# Tuning a nanobody against a bacterial effector binding protein

The target, a bacterial transcription activator effector binding protein: MSSDHPVRLEIATQRGIAAVRAQLPIAAVPVHFAEYLDQVYAAARRGAVRVDGQNIFVYRGGSGPERTTDVEFGVGVAAPFAPIGPVQYAPLPVGEVAGTTHWGDYAELGRAHAAVIEWCRAQGRELTGVRWEVYGHWSDDPAQRRTDVYHLLRR

The starting nanobody: QVQLVETGGGLVQAGGSLRLSCAASGNIDSSYALGWFRQAPGKQRELVAAITSDGSTGYADSVKGRFTISRDNTKGSVYLQMNSLKPEDTAVYYCAASTWGRSGSESRYWGRGTQVTVSS

The predicted pose of the binder on its target:
Amino acid sequence: MSSDHPVRLEIATQRGIAAVRAQLPIAAVPVHFAEYLDQVYAAARRGAVRVDGQNIFVYRGGSGPERTTDVEFGVGVAAPFAPIGPVQYAPLPVGEVAGTTHWGDYAELGRAHAAVIEWCRAQGRELTGVRWEVYGHWSDDPAQRRTDVYHLLRR
Amino acid sequence: QVQLVETGGGLVQAGGSLRLSCAASGNIDSSYALGWFRQAPGKQRELVAAITSDGSTGYADSVKGRFTISRDNTKGSVYLQMNSLKPEDTAVYYCAASTWGRSGSESRYWGRGTQVTVSS
Repeated sequence: MSSDHPVRLEIATQRGIAAVRAQLPIAAVPVHFAEYLDQVYAAARRGAVRVDGQNIFVYRGGSGPERTTDVEFGVGVAAPFAPIGPVQYAPLPVGEVAGTTHWGDYAELGRAHAAVIEWCRAQGRELTGVRWEVYGHWSDDPAQRRTDVYHLLRR
Repeated sequence: QVQLVETGGGLVQAGGSLRLSCAASGNIDSSYALGWFRQAPGKQRELVAAITSDGSTGYADSVKGRFTISRDNTKGSVYLQMNSLKPEDTAVYYCAASTWGRSGSESRYWGRGTQVTVSS
């Protein structure tokens, strides 16, 4: 287990996002996310949806960085809403999760995910393959960037 | 500030090969993901290939097995080897660099593009 990424069990409760869905290789997310996320913020600037400003990316399928996966590029919302073009309401997964907090460069988020996966293997807990990242406020100082990582567990 | 400059485009017959290069000037560090995109006339810009700082790669399905992306972190350069070229690969190819998660301001840089034309 990584000493930088203590793993915890939590119960994820109902949350929702305004998101654009895309299919892309996981390795492409860092170079491509802005195109999708900008659509959500454009809808918010028009007043079509009220967002809380917390970026949340949800991944389904594909486990390796070269694998195509389904991604919801989203921002938190308080309530469901009718689709606004490509911007759709999506509920976050609910149930038991294994999670950790990453402080630092987003390029190192893979270590946080790996720590959760390894912890679950060591504990005999099965992963569903559904996972998401909750981004804190941007900072020019990487040490002040917080990202919470969650993996939905099988029962 | 980051400037990206693509080279290596040109005219090639179907079945041929080209190697694109992209040199970065300025402060590209390991936090930047690098990639190649392309845009054909009248079409939306589409992802071709991406590479993370640790060397993990991802490709559009249309180019898998034919194209290879690589990077040199020491030089801040990214390359695209394009083999078995087809007429549908004809497009302007753009190098891109992006830093993940930066909000509200500049988070992505584009090169000016280099033309690739594949004749049948």

The site includes the target's helical stretch from A27 to A34, its aromatic F33, F57, Y106 and W138, and its loop residues P65 and E66. Every structure and binding outcome here is computed, not measured. Numbering is sequential along each chain rather than by an antibody scheme, and all changes are to the binder.

## Design 1

Q: In CDR3, S107 grazes target A34 and R108 packs against it. Would S to F at position 107 and R to N at 108 strengthen predicted binding?

A: No, it would weaken. No reliable pose emerges, so the cause is unclear. The starting design stays.

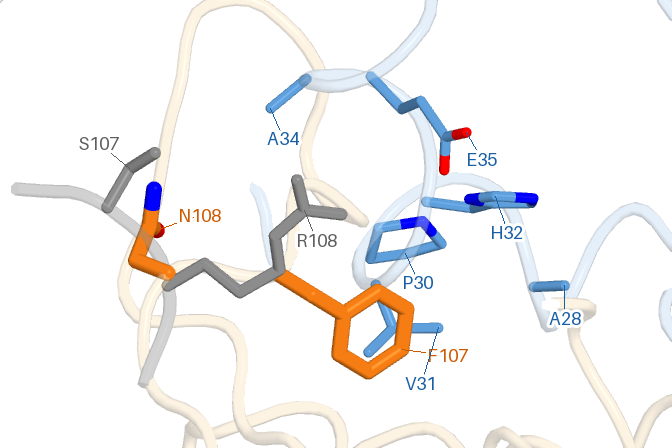
Changes at 107 and 108, overlaid on the earlier pose near target A34, with old side chains gray, new ones orange and target residues blue. These views use one predicted model apiece and draw its polar contacts as dashes; only those that persist from model to model count as bonds in the text.

## Design 2

Q: D54 in CDR2 has no steady contact, while W100 in CDR3 lies against target V29, P30, F33, F57 and Y106. Do D to E at position 54 and W to F at 100 enhance, preserve or reduce predicted affinity?

A: They enhance it, and both are kept. F100 meets target F33, F57, Y106 and Y135, and its smaller ring may fit this aromatic cluster better. E54 sits near the like-charged target E108, hardly an obvious benefit, though neither change is tested alone.

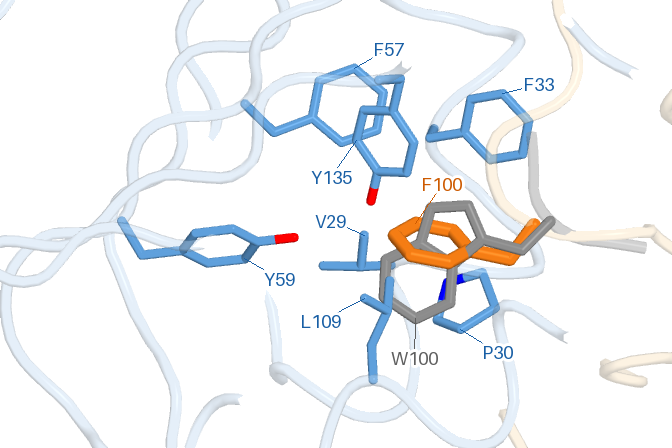
W to F at 100, among target F33, F57 and Y135.

## Design 3

Q: G58 in CDR2 brushes target P25 and A27, and S103 in CDR3 brushes target Y41. What is the verdict on G to L at position 58 and S to P at 103?

A: Unfavourable, with weaker predicted binding, so design 2 stays. The pose shifts, and L58 packs on target V31 and H32, which framework F37 loses. P103 makes only light contacts. The leucine may displace existing packing rather than add to it.

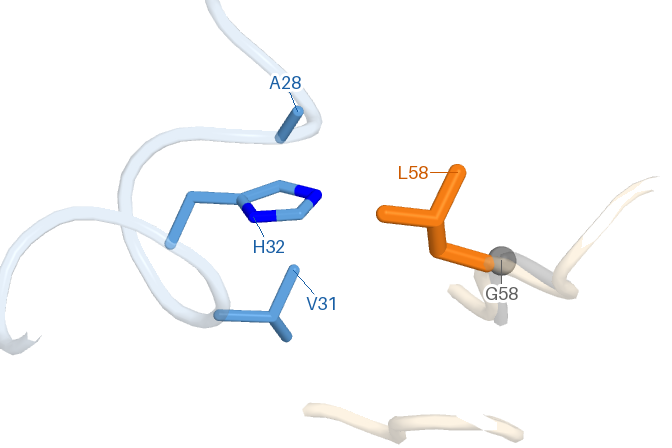
G to L at 58 beside target V31 and H32, with the old binder overlaid on the new pose.

## Design 4

Q: G58 has only those light contacts, while S98 in CDR3 hydrogen-bonds to the backbone of target P30 and packs on target V31. With G to K at position 58 and S to G at 98, how does predicted affinity compare with the best design so far?

A: It falls far short, with no dependable pose, and both changes are dropped. Glycine lacks serine's hydrogen-bonding hydroxyl, and lysine may crowd position 58.

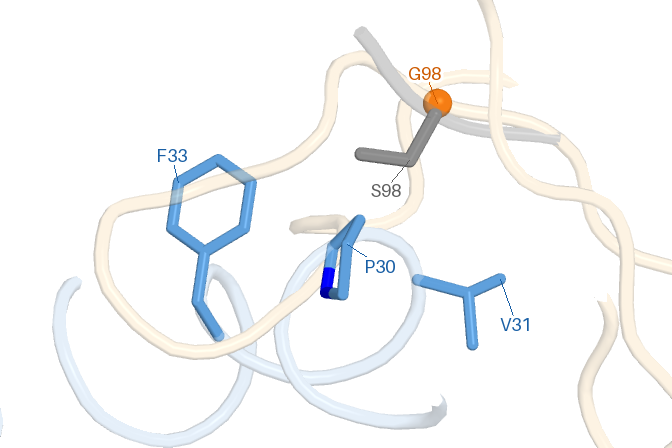
S to G at 98, overlaid on the earlier pose near target P30 and V31.

## Design 5

Q: In CDR2, S53 skims target A107 and Y59 skims target P25. Which way would predicted binding move with S to G at position 53 and Y to R at 59?

A: Upward, most likely, making this the best design so far. R59 forms a salt bridge and a backbone hydrogen bond with target E66, and framework K64 now bonds to that residue's backbone. G53 has no steady contact, so charge pairing is the likelier explanation.

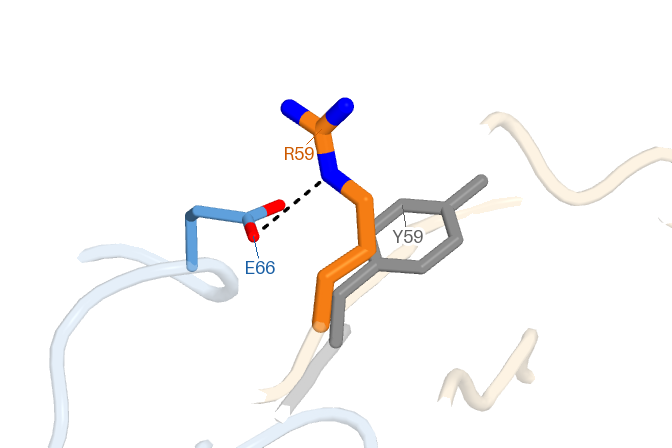
Y to R at 59, beside target E66.

## Design 6

Q: L34 in CDR1 grazes target V31, and G101 in CDR3 grazes target F33, Y106 and W138. Does a design with L to D at position 34 and G to D at 101 retain less predicted affinity?

A: Yes, far less, with no trustworthy pose, so design 5 stays. Position 34 usually faces a nanobody's core, where charge is costly. Aspartate may also suit the aromatic surroundings of 101 poorly.

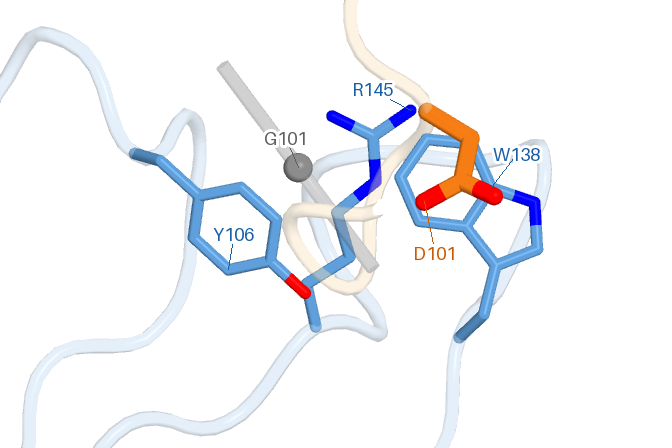
G to D at 101, overlaid on the earlier pose near target Y106 and W138.

## Design 7

Q: L34 brushes target V31, and R59 pairs with target E66. Would L to Y at position 34 and R to S at 59 strengthen predicted binding?

A: No, it would weaken greatly, and neither is kept. No pose is reliable. Serine cannot form the salt bridge, and tyrosine may be too bulky for the core.

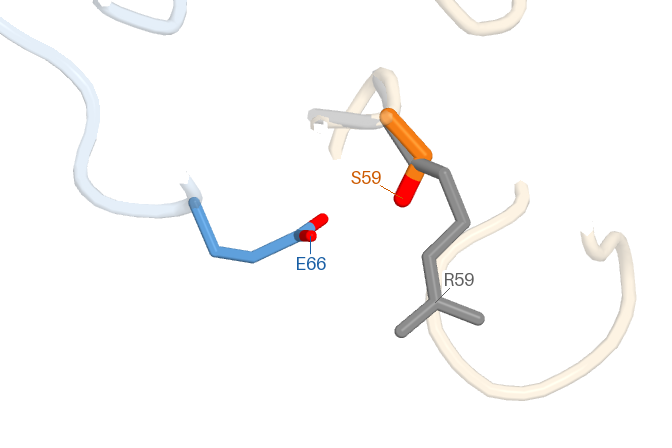
R to S at 59, overlaid on the earlier pose near target E66.

## Design 8

Q: S98 bonds to target P30's backbone. R108 now hydrogen-bonds to target V31 and H32 and forms a salt bridge with target E35. How would you classify S to E at position 98 with R to K at 108?

A: Strongly detrimental in the prediction, with no convincing pose, so design 5 stays. Glutamate cannot donate serine's hydrogen bond, and lysine keeps the charge but may not reproduce arginine's spread of bonds.

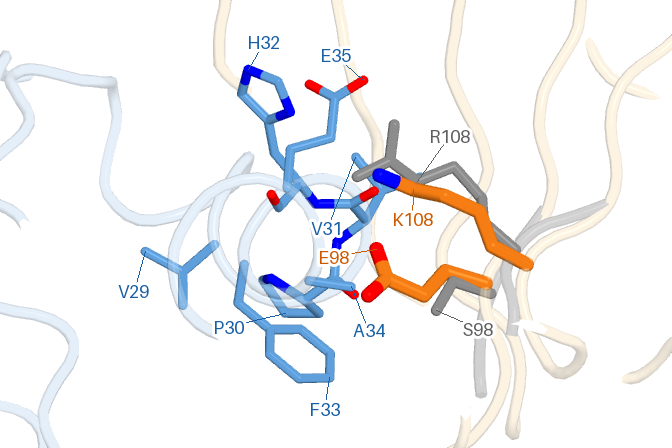
Changes at 98 and 108, overlaid on the earlier pose near target P30, H32 and E35.

## Design 9

Q: R59 pairs with target E66, and A96 in CDR3 just reaches target V31. What is the verdict on R to E at position 59 and A to L at 96?

A: Unfavourable, with much weaker predicted binding, and both are dropped. L96 packs on target V31, but binder A33 loses that contact. E59 merely grazes target P25, and binder K64 also lets go of target E66. Reversing the charge probably undoes this anchor.

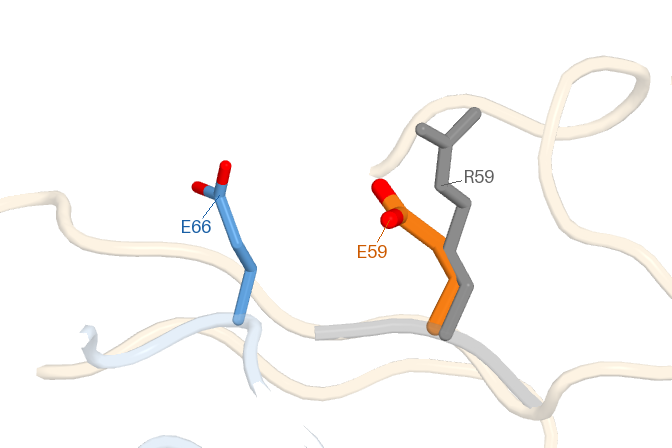
R to E at 59, with target E66.

## Design 10

Q: F100 now packs on target V29 and P30 as well as the aromatic cluster, while R102 in CDR3 skims target N55, Y106 and W138. How do F to I at position 100 and R to Y at 102 compare in predicted affinity with the best design so far?

A: They fall short, so design 5 stays. I100 keeps the aromatic neighbours but loses target V29, Y102 touches little, and binder R108 loses its bond to target V31. A flat ring may fill this space better than a branched chain.

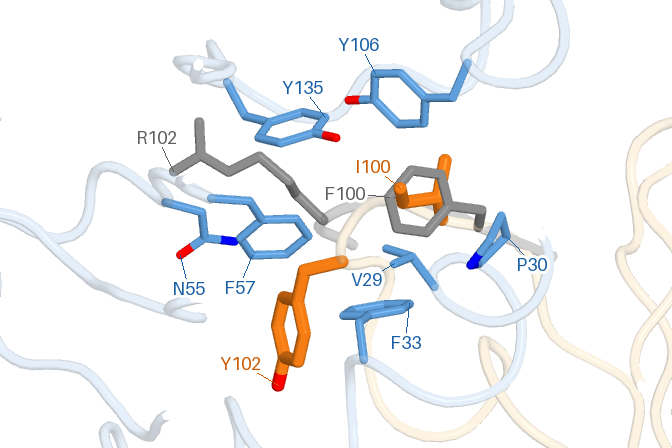
Changes at 100 and 102, with target V29, F33, F57 and Y106.

## Design 11

Q: In CDR3, T99 has no steady contact, and G101 lightly touches target F33, Y106 and W138. Which way would predicted binding move with T to I at position 99 and G to Q at 101?

A: Sharply upward, making this the best design so far. I99 packs on target W138, while Q101 hydrogen-bonds to target N55 and lies against target F57, Y106 and Y135. Both seem to fill unused space, outweighing binder R108's lost bond to target V31.

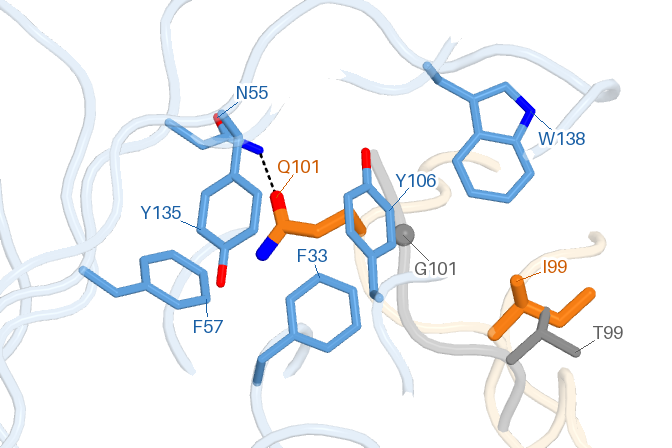
Changes at 99 and 101, with target N55, Y106, Y135 and W138.

## Design 12

Q: In CDR1, A33 rests on target P30 and V31, and L34 grazes target V31. Do A to L at position 33 and L to M at 34 leave less predicted affinity?

A: Yes, far less, with no dependable pose, so design 11 stays. Methionine is common at 34 in nanobodies, making crowding at 33 the likelier cause.

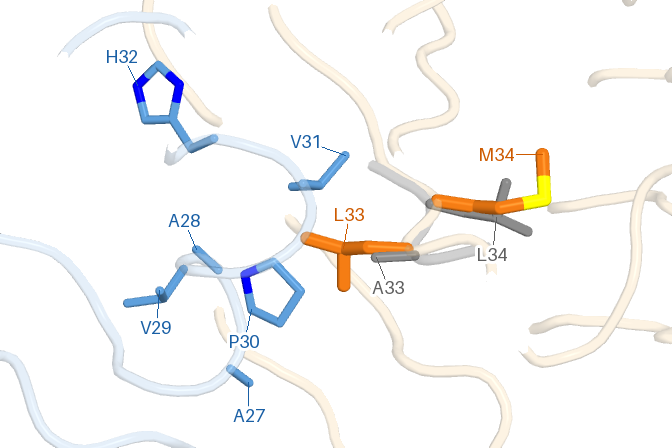
Changes at 33 and 34, overlaid on the earlier pose near target P30 and V31.

## Design 13

Q: R59 pairs with target E66, and Q101 bonds to target N55 amid the aromatics. Would restoring the original residues, R to Y at position 59 and Q to G at 101, strengthen predicted binding?

A: No, it would weaken greatly, and neither is kept. Both positions return to glancing contacts. The lost salt bridge, hydrogen bond and packing probably matter, though their shares cannot be separated.

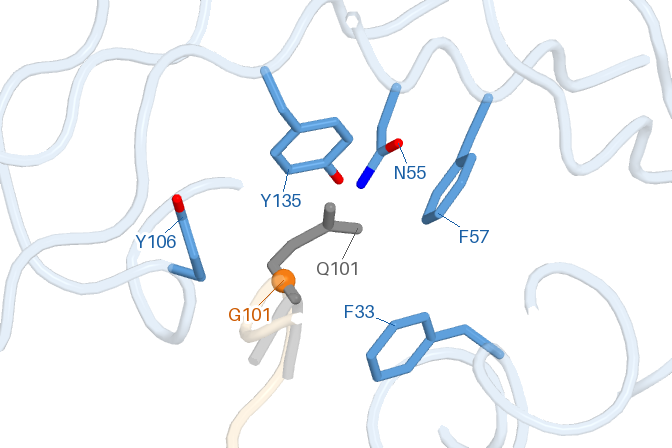
Q to G at 101, with target N55, F57 and Y106.

## Design 14

Q: R59 pairs with target E66, and F100 fills the aromatic cluster. Are R to Y at position 59 and F to V at 100 enhancing, neutral or detrimental for predicted affinity?

A: Strongly detrimental, with no reliable pose, so design 11 stays. Tyrosine lacks the positive charge, and valine is probably too small for the space.

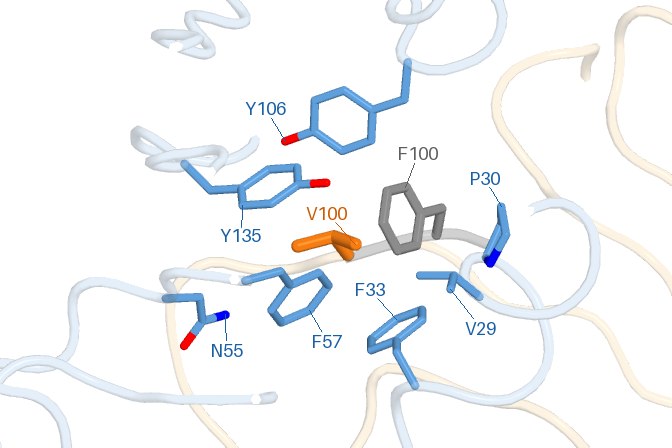
F to V at 100, overlaid on the earlier pose among target F33, F57 and Y106.

## Design 15

Q: A33 rests on target P30 and V31, and A50 in CDR2 on target A28. What is the verdict on A to W at position 33 and A to Y at 50?

A: Unfavourable, with much weaker predicted binding and no trustworthy pose. Large rings probably cannot fit where alanines meet the target's helix. Both are dropped.

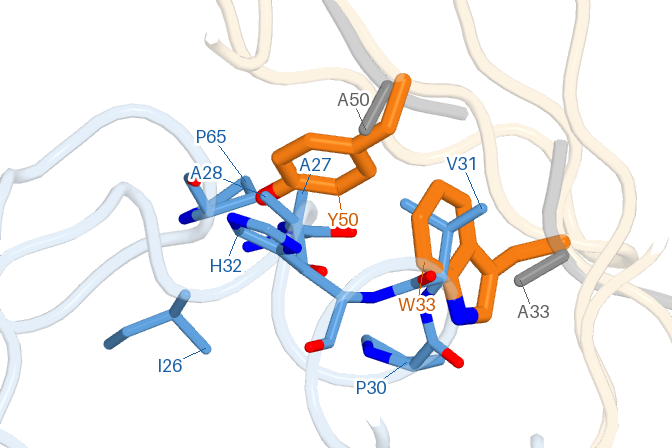
Changes at 33 and 50, overlaid on the earlier pose near target A28, P30 and V31.

## What the target wants

Design 11 is best overall, with a confidently modelled interface and far better predicted binding than the start. It carries G53, E54, R59, I99, F100 and Q101.

Its sequence: QVQLVETGGGLVQAGGSLRLSCAASGNIDSSYALGWFRQAPGKQRELVAAITGEGSTGRADSVKGRFTISRDNTKGSVYLQMNSLKPEDTAVYYCAASIFQRSGSESRYWGRGTQVTVSS

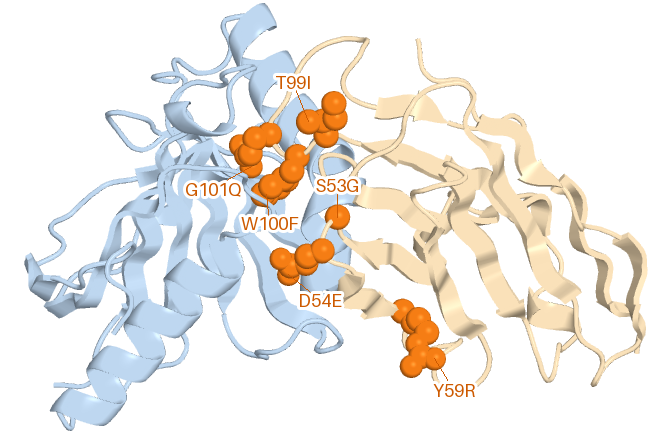
The final complex, target pale blue and binder pale orange, with side chains that differ from the start as orange spheres.

Changes came in pairs, so single-position preferences are inferences. The predictions favor a CDR3 that fills the target's aromatic cluster: phenylalanine at 100, hydrophobic isoleucine at 99 against target W138, and glutamine at 101 reaching target N55. They favor arginine at 59 and 108, facing target E66 and E35. Along the target's helix, they favor small residues at 33, 50 and 58, serine's hydrogen bond at 98, and the framework packing of F37 and L47.

They disfavor bulk against that helix, aliphatic replacements at 100, loss of the positive charge at 59, acidic residues at 98 or 101, and disturbing the binder's L34.